Mutating a nanobody against a polyketide synthase carrier domain

A phenylalanine sits in a helix near the beginning of the carrier domain of Dictyostelium discoideum polyketide synthase 37, its flat, oily ring following a run of polar and acidic residues. That domain was the target for a 119-residue nanobody.

Target sequence: FDNDFYTKSIRGMLCDILELKDKDLNNTVSFSDYGLDSLLSSELSNTIQKNFSILIPSLTLVDNSTINSTVELIKNKL

Starting nanobody: QGQLVESGGGLVQPGGSLRLSCADAGSTFGIGLMAWYRQAPGKERELVARILSTGVTDYADFVKGRFTISRDNAKSTLYLQMNSLKPEDTAMYYCARLESDGYNPYAYWGQGTRVTVSA

Modelled complex:
């Protein structure tokens, strides 16, 4: 299996929600620097919950979360 | 009877192709992670491929580009296209929808469809 599956999953969700290209994402940049606000963070939280059954509060995502920190959180809950 | 019904299995020669289908009669198709598993006689059930609601996919190393998982949300159907089949692919194949509380993933699947690869 691909060791980057969770990273690819979160990157894909961001591309869909923020209408970005994968090539424009950096795993260490905060979601808010890509324009994730409180409204869009609820959508991201919901998509993560539906796919991984893990609740990450939308406030956590809009506050300094990154692709890497979100992947770490998901892996620690598994 | 479960929400997931697999079909499309059968007997095929080595090098042949099959397309497995999984109909989800429930109302939650397309929402979450879905997967194909297989179990050969005398072996443990193993994950073959998985696909997120976003379309992101992942494959077991033994697939080596031979299988393709896909989903059609309009038809509530999950697919597994299997090409270049080998005798070691002989198994019962199960469609699964994963349910999890974050610590204890819980897969639900049906009766499966049999794939036999032999000369």

The phenylalanine is target F5, with residues numbered sequentially along each chain rather than by an antibody scheme. Each variant was made from the best design so far, called the current lead, and compared with it. All structures and binding changes were computed predictions, not measurements.

The first mutation was G32→Y, in the binder's CDR1 loop. It hurt predicted binding. Tyrosine put a large ring where glycine had no side chain, but neither design could be placed reliably on the target, so no contact explained the loss.

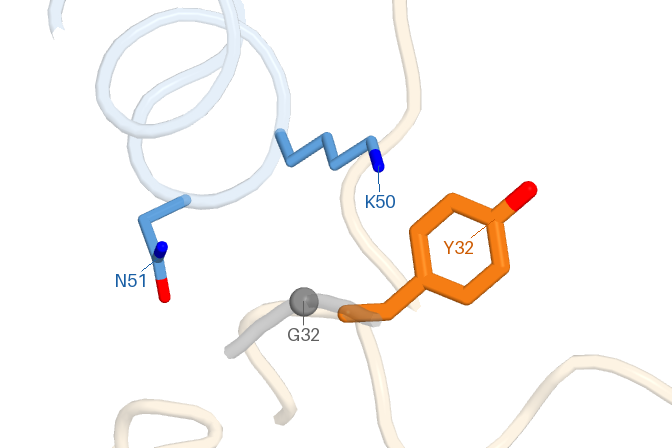
Binder G32→Y is shown with target K50 and N51, the old side chain gray, the new one orange and target residues blue. Each close-up shows one of several predicted models, with close polar atoms joined by dashes; some don't hold up in repeat predictions, and the text doesn't count them.

Carrying D101→Y in CDR3, the nanobody was predicted to be a weaker binder than the current lead. Trading a negative charge for an aromatic ring left its position on the target uncertain, and the cause of the decline was unclear.

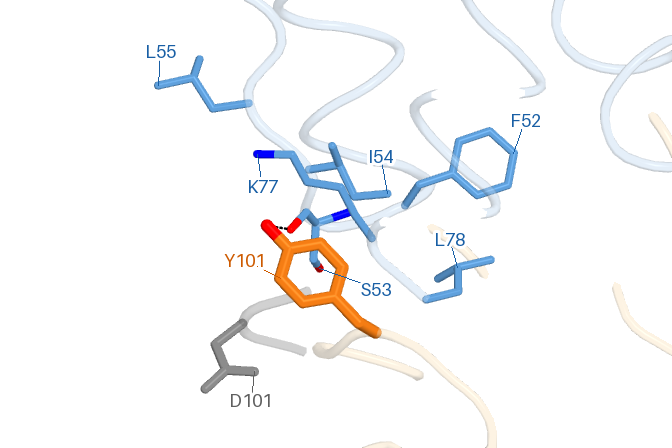
Binder D101→Y is shown with target F52, S53, I54, L55, K77 and L78, the old binder overlaid on the new pose.

Modelled affinity after D58→W and Y59→L in CDR2, with G102→W in CDR3, stood below that of the current lead. The tryptophans added much nonpolar surface, yet no dependable binding mode emerged, and no single mutation could be blamed.

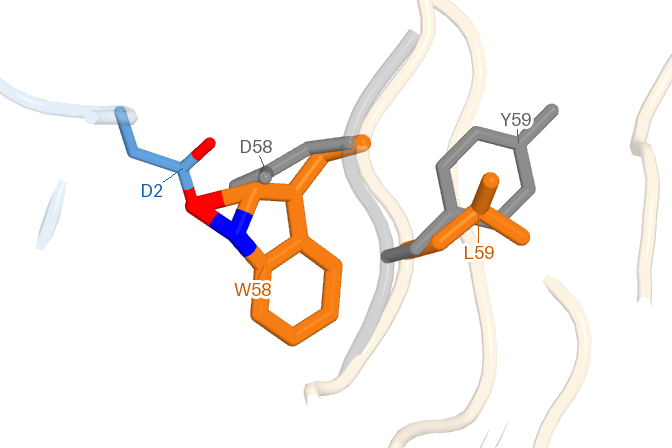
Binder D58→W and Y59→L are shown with target D2, the old binder overlaid on the new pose.

Following T54→S in CDR2, with Y103→F and Y106→E in CDR3, the complex was predicted to be less stable. These mutations removed a methyl group, removed a hydroxyl and exchanged a ring for an acid. There was still no trustworthy interface to interpret, and the starting nanobody remained the current lead.

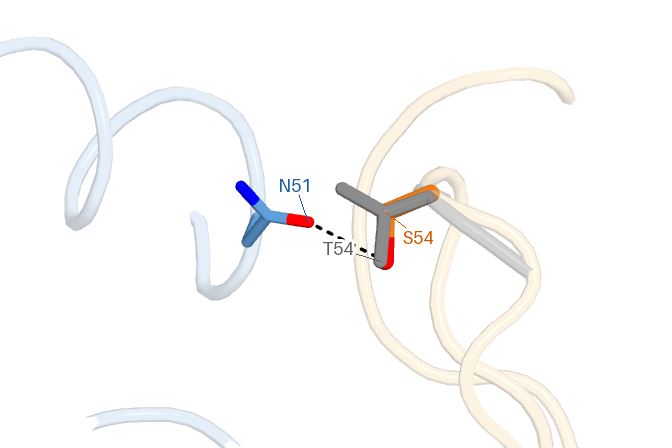
Binder T54→S is shown with target N51, the old binder overlaid on the new pose.

When L52→I in CDR2 was evaluated, the variant was predicted to bind more strongly, and it became the current lead. The nanobody now took a definite position, with its I52 against target F5, S9, N51 and F52, a partly aromatic patch formed by separate helical stretches. Isoleucine is the same size as leucine but branches closer to the backbone, so the gain probably came from shape rather than added bulk.

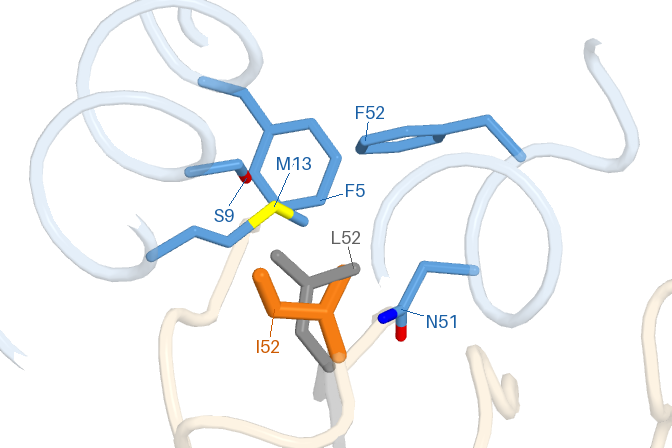
Binder L52→I is shown with target F5, S9, M13, N51 and F52.

Next came I31→L in CDR1, with R50→Y and V56→T in CDR2. Together they badly hurt predicted binding. In the current lead, binder I31 rested on target K50, binder R50 lay against target F5 and hydrogen-bonded to Y6, and binder V56 touched target F5, K8 and S9. The variant had no reliable placement. Reshaping the side chains around target F5 may have spoiled the fit, though the mutations were not tested separately.

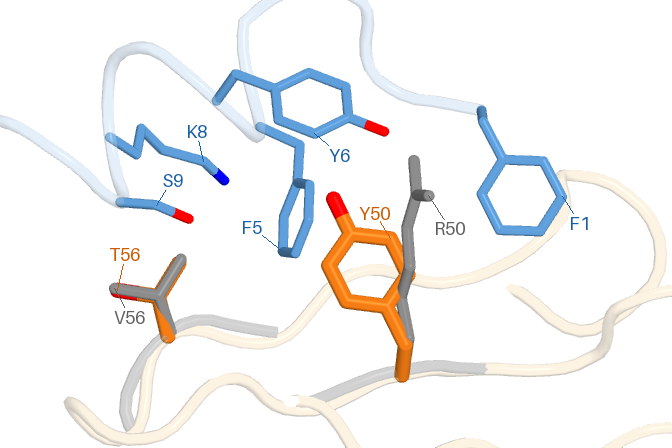
Binder R50→Y and V56→T are overlaid on the earlier pose, with target F1, F5, Y6, K8 and S9.

With I31→E, T57→W and D58→R, the nanobody was expected to be a far weaker binder than the current lead. Beforehand, binder I31 met target K50, and binder T57 only grazed target F5 and K8. Binder D58 lay against target F1, D2 and F5 and hydrogen-bonded to the D2 backbone, despite the nearby like charge. An acid facing target K50 and a base facing target D2 looked complementary on paper, yet the defined binding mode disappeared. Lost hydrogen bonding or added bulk could have outweighed any attraction.

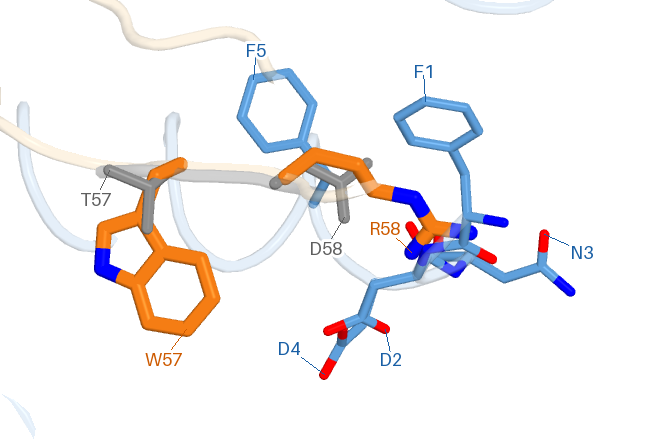
Binder D58→R and T57→W are overlaid on the earlier pose, with target F1, D2, N3, D4 and F5.

Computed affinity after R50→W, V56→I and T57→W fell far below that of the current lead. All these CDR2 positions had bordered target F5, and binder R50 had also bonded to target Y6. The variant could no longer be positioned with confidence, perhaps because the bulkier side chains together crowded that helix.

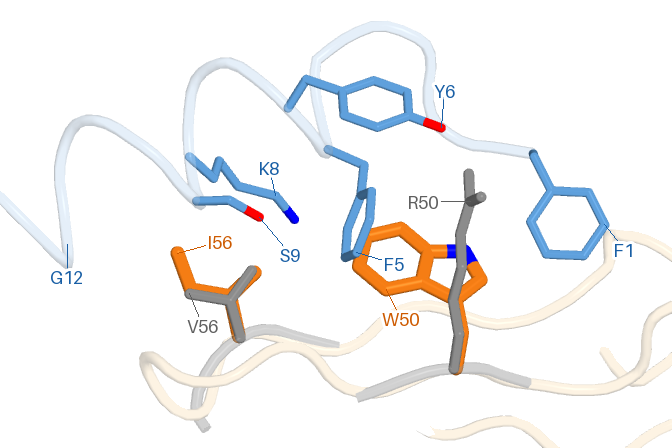
Binder R50→W and V56→I are overlaid on the earlier pose, with target F1, F5, Y6, K8, S9 and G12.

Following G32→A, the modelled complex was less stable. Alanine brushed target K50 and N51 just as glycine had, but binder L33 lost its packing against target F5, and binder R50 lost its hydrogen bond to target Y6. Even a methyl group may have shifted the loop, a reading consistent with the earlier decline on placing tyrosine here.

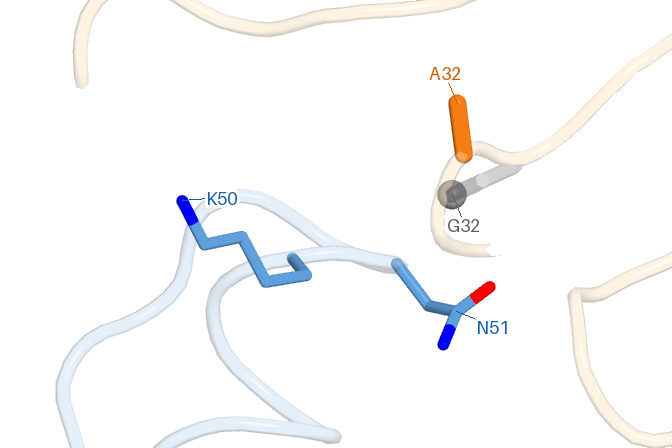
Binder G32→A is shown with target K50 and N51.

On evaluation, L33→Q in CDR1 gave stronger predicted binding, and it joined I52 in the current lead. Leucine had touched target F5, N51 and F52 while its backbone hydrogen-bonded to N51. Glutamine gave up the aromatic contacts, kept the packing and backbone bond with N51, and added a hydrogen bond to that residue's backbone. Elsewhere, binder T54 reached target M13, binder D58 was no longer close to the charge of target D2, and binder R50 lost its bond to target Y6. The amide probably suited this polar spot better than a hydrocarbon did.

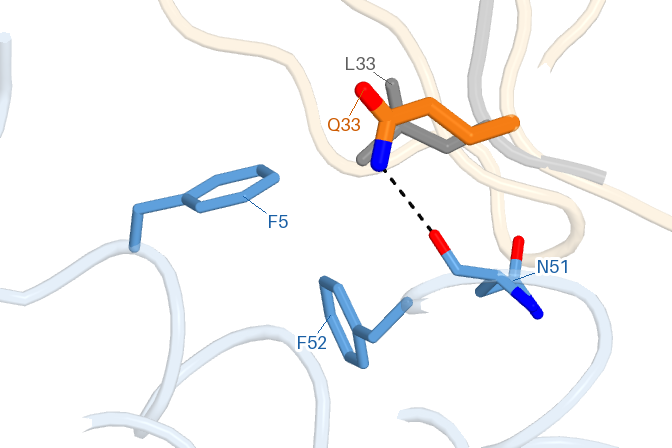
Binder L33→Q is shown with target F5, N51 and F52.

The next mutation, I52→L, restored the original residue. It hurt predicted binding. Leucine met the same target residues as isoleucine, namely F5, S9, N51 and F52. Binder V56 lost contact with target K8, while binder E99 gained a backbone hydrogen bond to target S53. These shifts did not clearly explain the result, but isoleucine had now been favored with either leucine or glutamine at binder position 33.

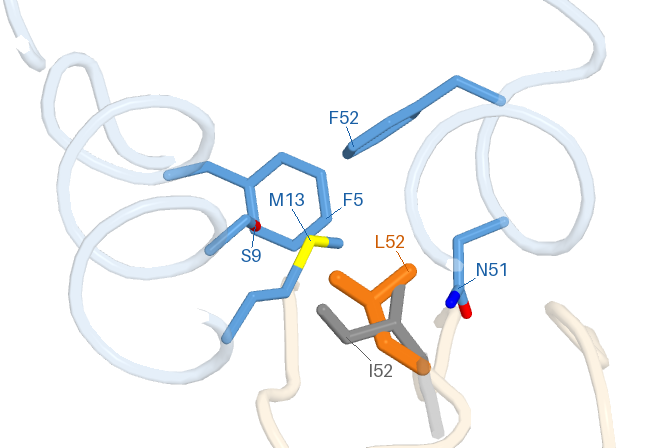
Binder I52→L is shown with target F5, S9, M13, N51 and F52.

Carrying I52→H, the nanobody was predicted to bind far more weakly than the current lead. Isoleucine had nestled against target F5, S9, N51 and F52, whereas histidine left no credible arrangement of the complex. A flat, polar ring was probably a poor substitute for a branched hydrocarbon beside the target's phenylalanines.

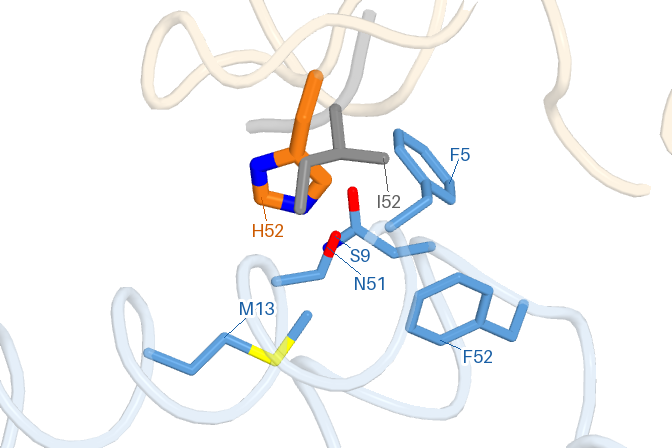
Binder I52→H is shown with target F5, S9, M13, N51 and F52.

Predicted affinity after I31→T, T54→V and A107→Y stood above that of the current lead, and all three were carried forward. Binder T31 only skimmed target K50 and N51, where isoleucine had pressed against K50. Binder V54 kept threonine's contacts with target G12 and M13 and also reached D16. Position 107, in CDR3, made no lasting contact before or after. Replacing a hydroxyl with a methyl beside methionine plausibly helped, but no variant isolated that mutation.

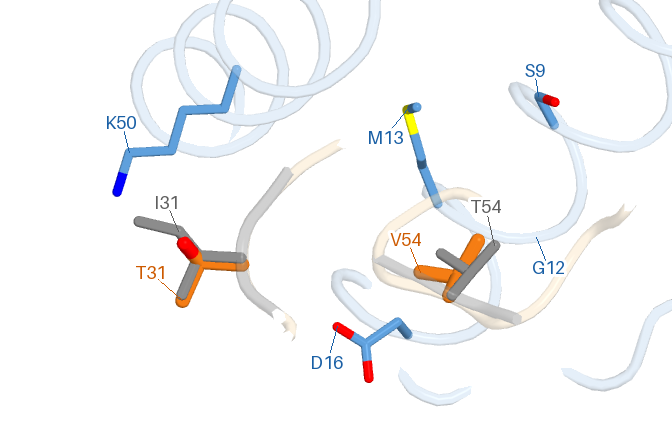
Binder T54→V and I31→T are shown with target S9, G12, M13, D16 and K50.

Following G32→L, S53→Q and D58→K, the computed complex was much less stable. Binder G32 had lightly touched target K50 and N51, binder S53 had hydrogen-bonded to target N51 through both backbone and side chain, and binder D58 had met target F1 and F5 while bonding to the D2 backbone. With longer side chains at all these positions, the placement became uncertain. Crowding and lost hydrogen bonds were both plausible causes.

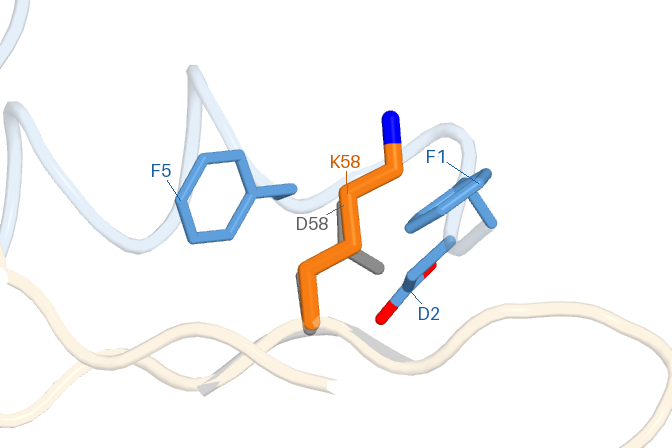
Binder D58→K is overlaid on the earlier pose, with target F1, D2 and F5.

When T31→D was evaluated, the variant was predicted to bind about as strongly as the current lead, which kept its threonine. Aspartate replaced glancing contacts with target K50 and N51 by packing against K50 and forming a salt bridge with it. The cost of drawing water away from the charges may have cancelled their attraction.

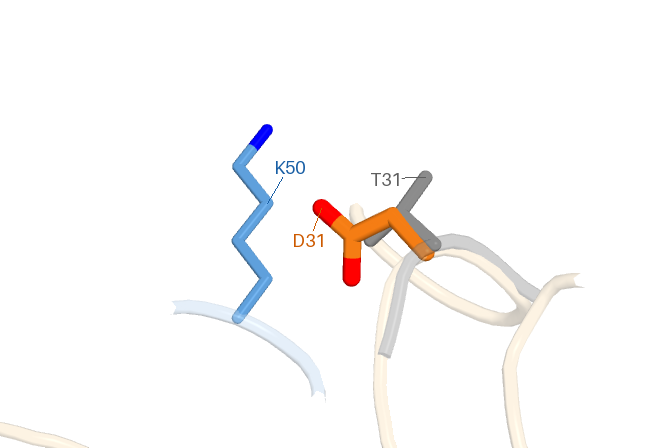
Binder T31→D is shown with target K50.

Then came Q33→V. It greatly hurt predicted binding. Valine still touched target N51, but the hydrogen bonds made by glutamine's side chain and backbone were gone, and binder I52 also lost contact with target N51. Leucine had supported the backbone bond without an amide, so valine's short, early-branching shape may have disturbed the loop as well.

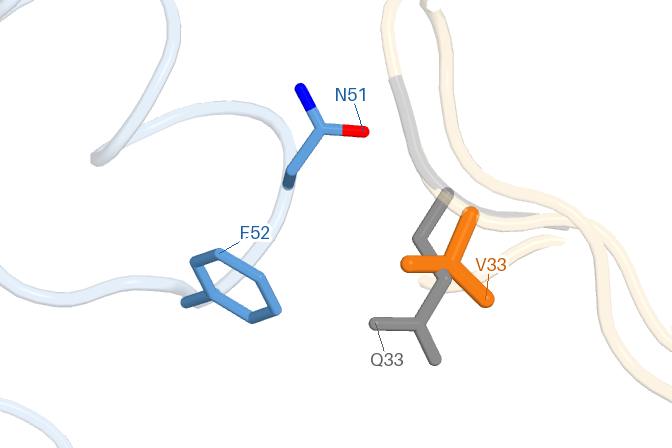
Binder Q33→V is shown with target N51 and F52.

The best design overall carried I31→T, L33→Q, L52→I, T54→V and A107→Y. It was predicted to bind far better than the starting nanobody, with a confidently modelled interface.

Final sequence: QGQLVESGGGLVQPGGSLRLSCADAGSTFGTGQMAWYRQAPGKERELVARIISVGVTDYADFVKGRFTISRDNAKSTLYLQMNSLKPEDTAMYYCARLESDGYNPYYYWGQGTRVTVSA

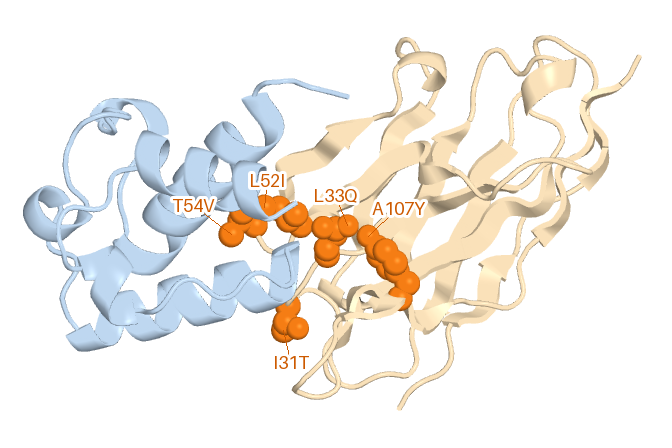
The whole final complex is shown with the target pale blue, the binder pale orange and side chains that differ from the start as orange spheres.

Against this target, the predictions favored an interface built mainly on CDR2, with compact, branched hydrocarbons on the target's helices. Binder position 52 did best as isoleucine, against target F5, S9, N51 and F52. Around it, binder V56 covered target F5, K8 and S9, binder R50 leaned on target F5, and binder V54 extended to target G12, M13 and D16, though these neighbors were only ever mutated in combinations.

The predictions also favored hydrogen-bonding partners for target N51, supplied by binder Q33 and S53, with glycine retained at binder position 32. At the target's N terminus, binder D58 bonded to the D2 backbone, while framework L47, A60 and D61 gathered around target F1. CDR3 added L98 against target F52 and P105 against target S53. Binder position 31 accepted threonine or aspartate about equally.

The predictions argued against histidine or leucine at binder position 52, valine at 33 and added side chains at 32. On the less direct evidence of combined mutations, they also disfavored large aromatics at 50 and 57 and a basic or bulky replacement for D58. Close fit around the target's phenylalanines and hydrogen bonds to its N51 appeared to matter more than extra size or opposite charges.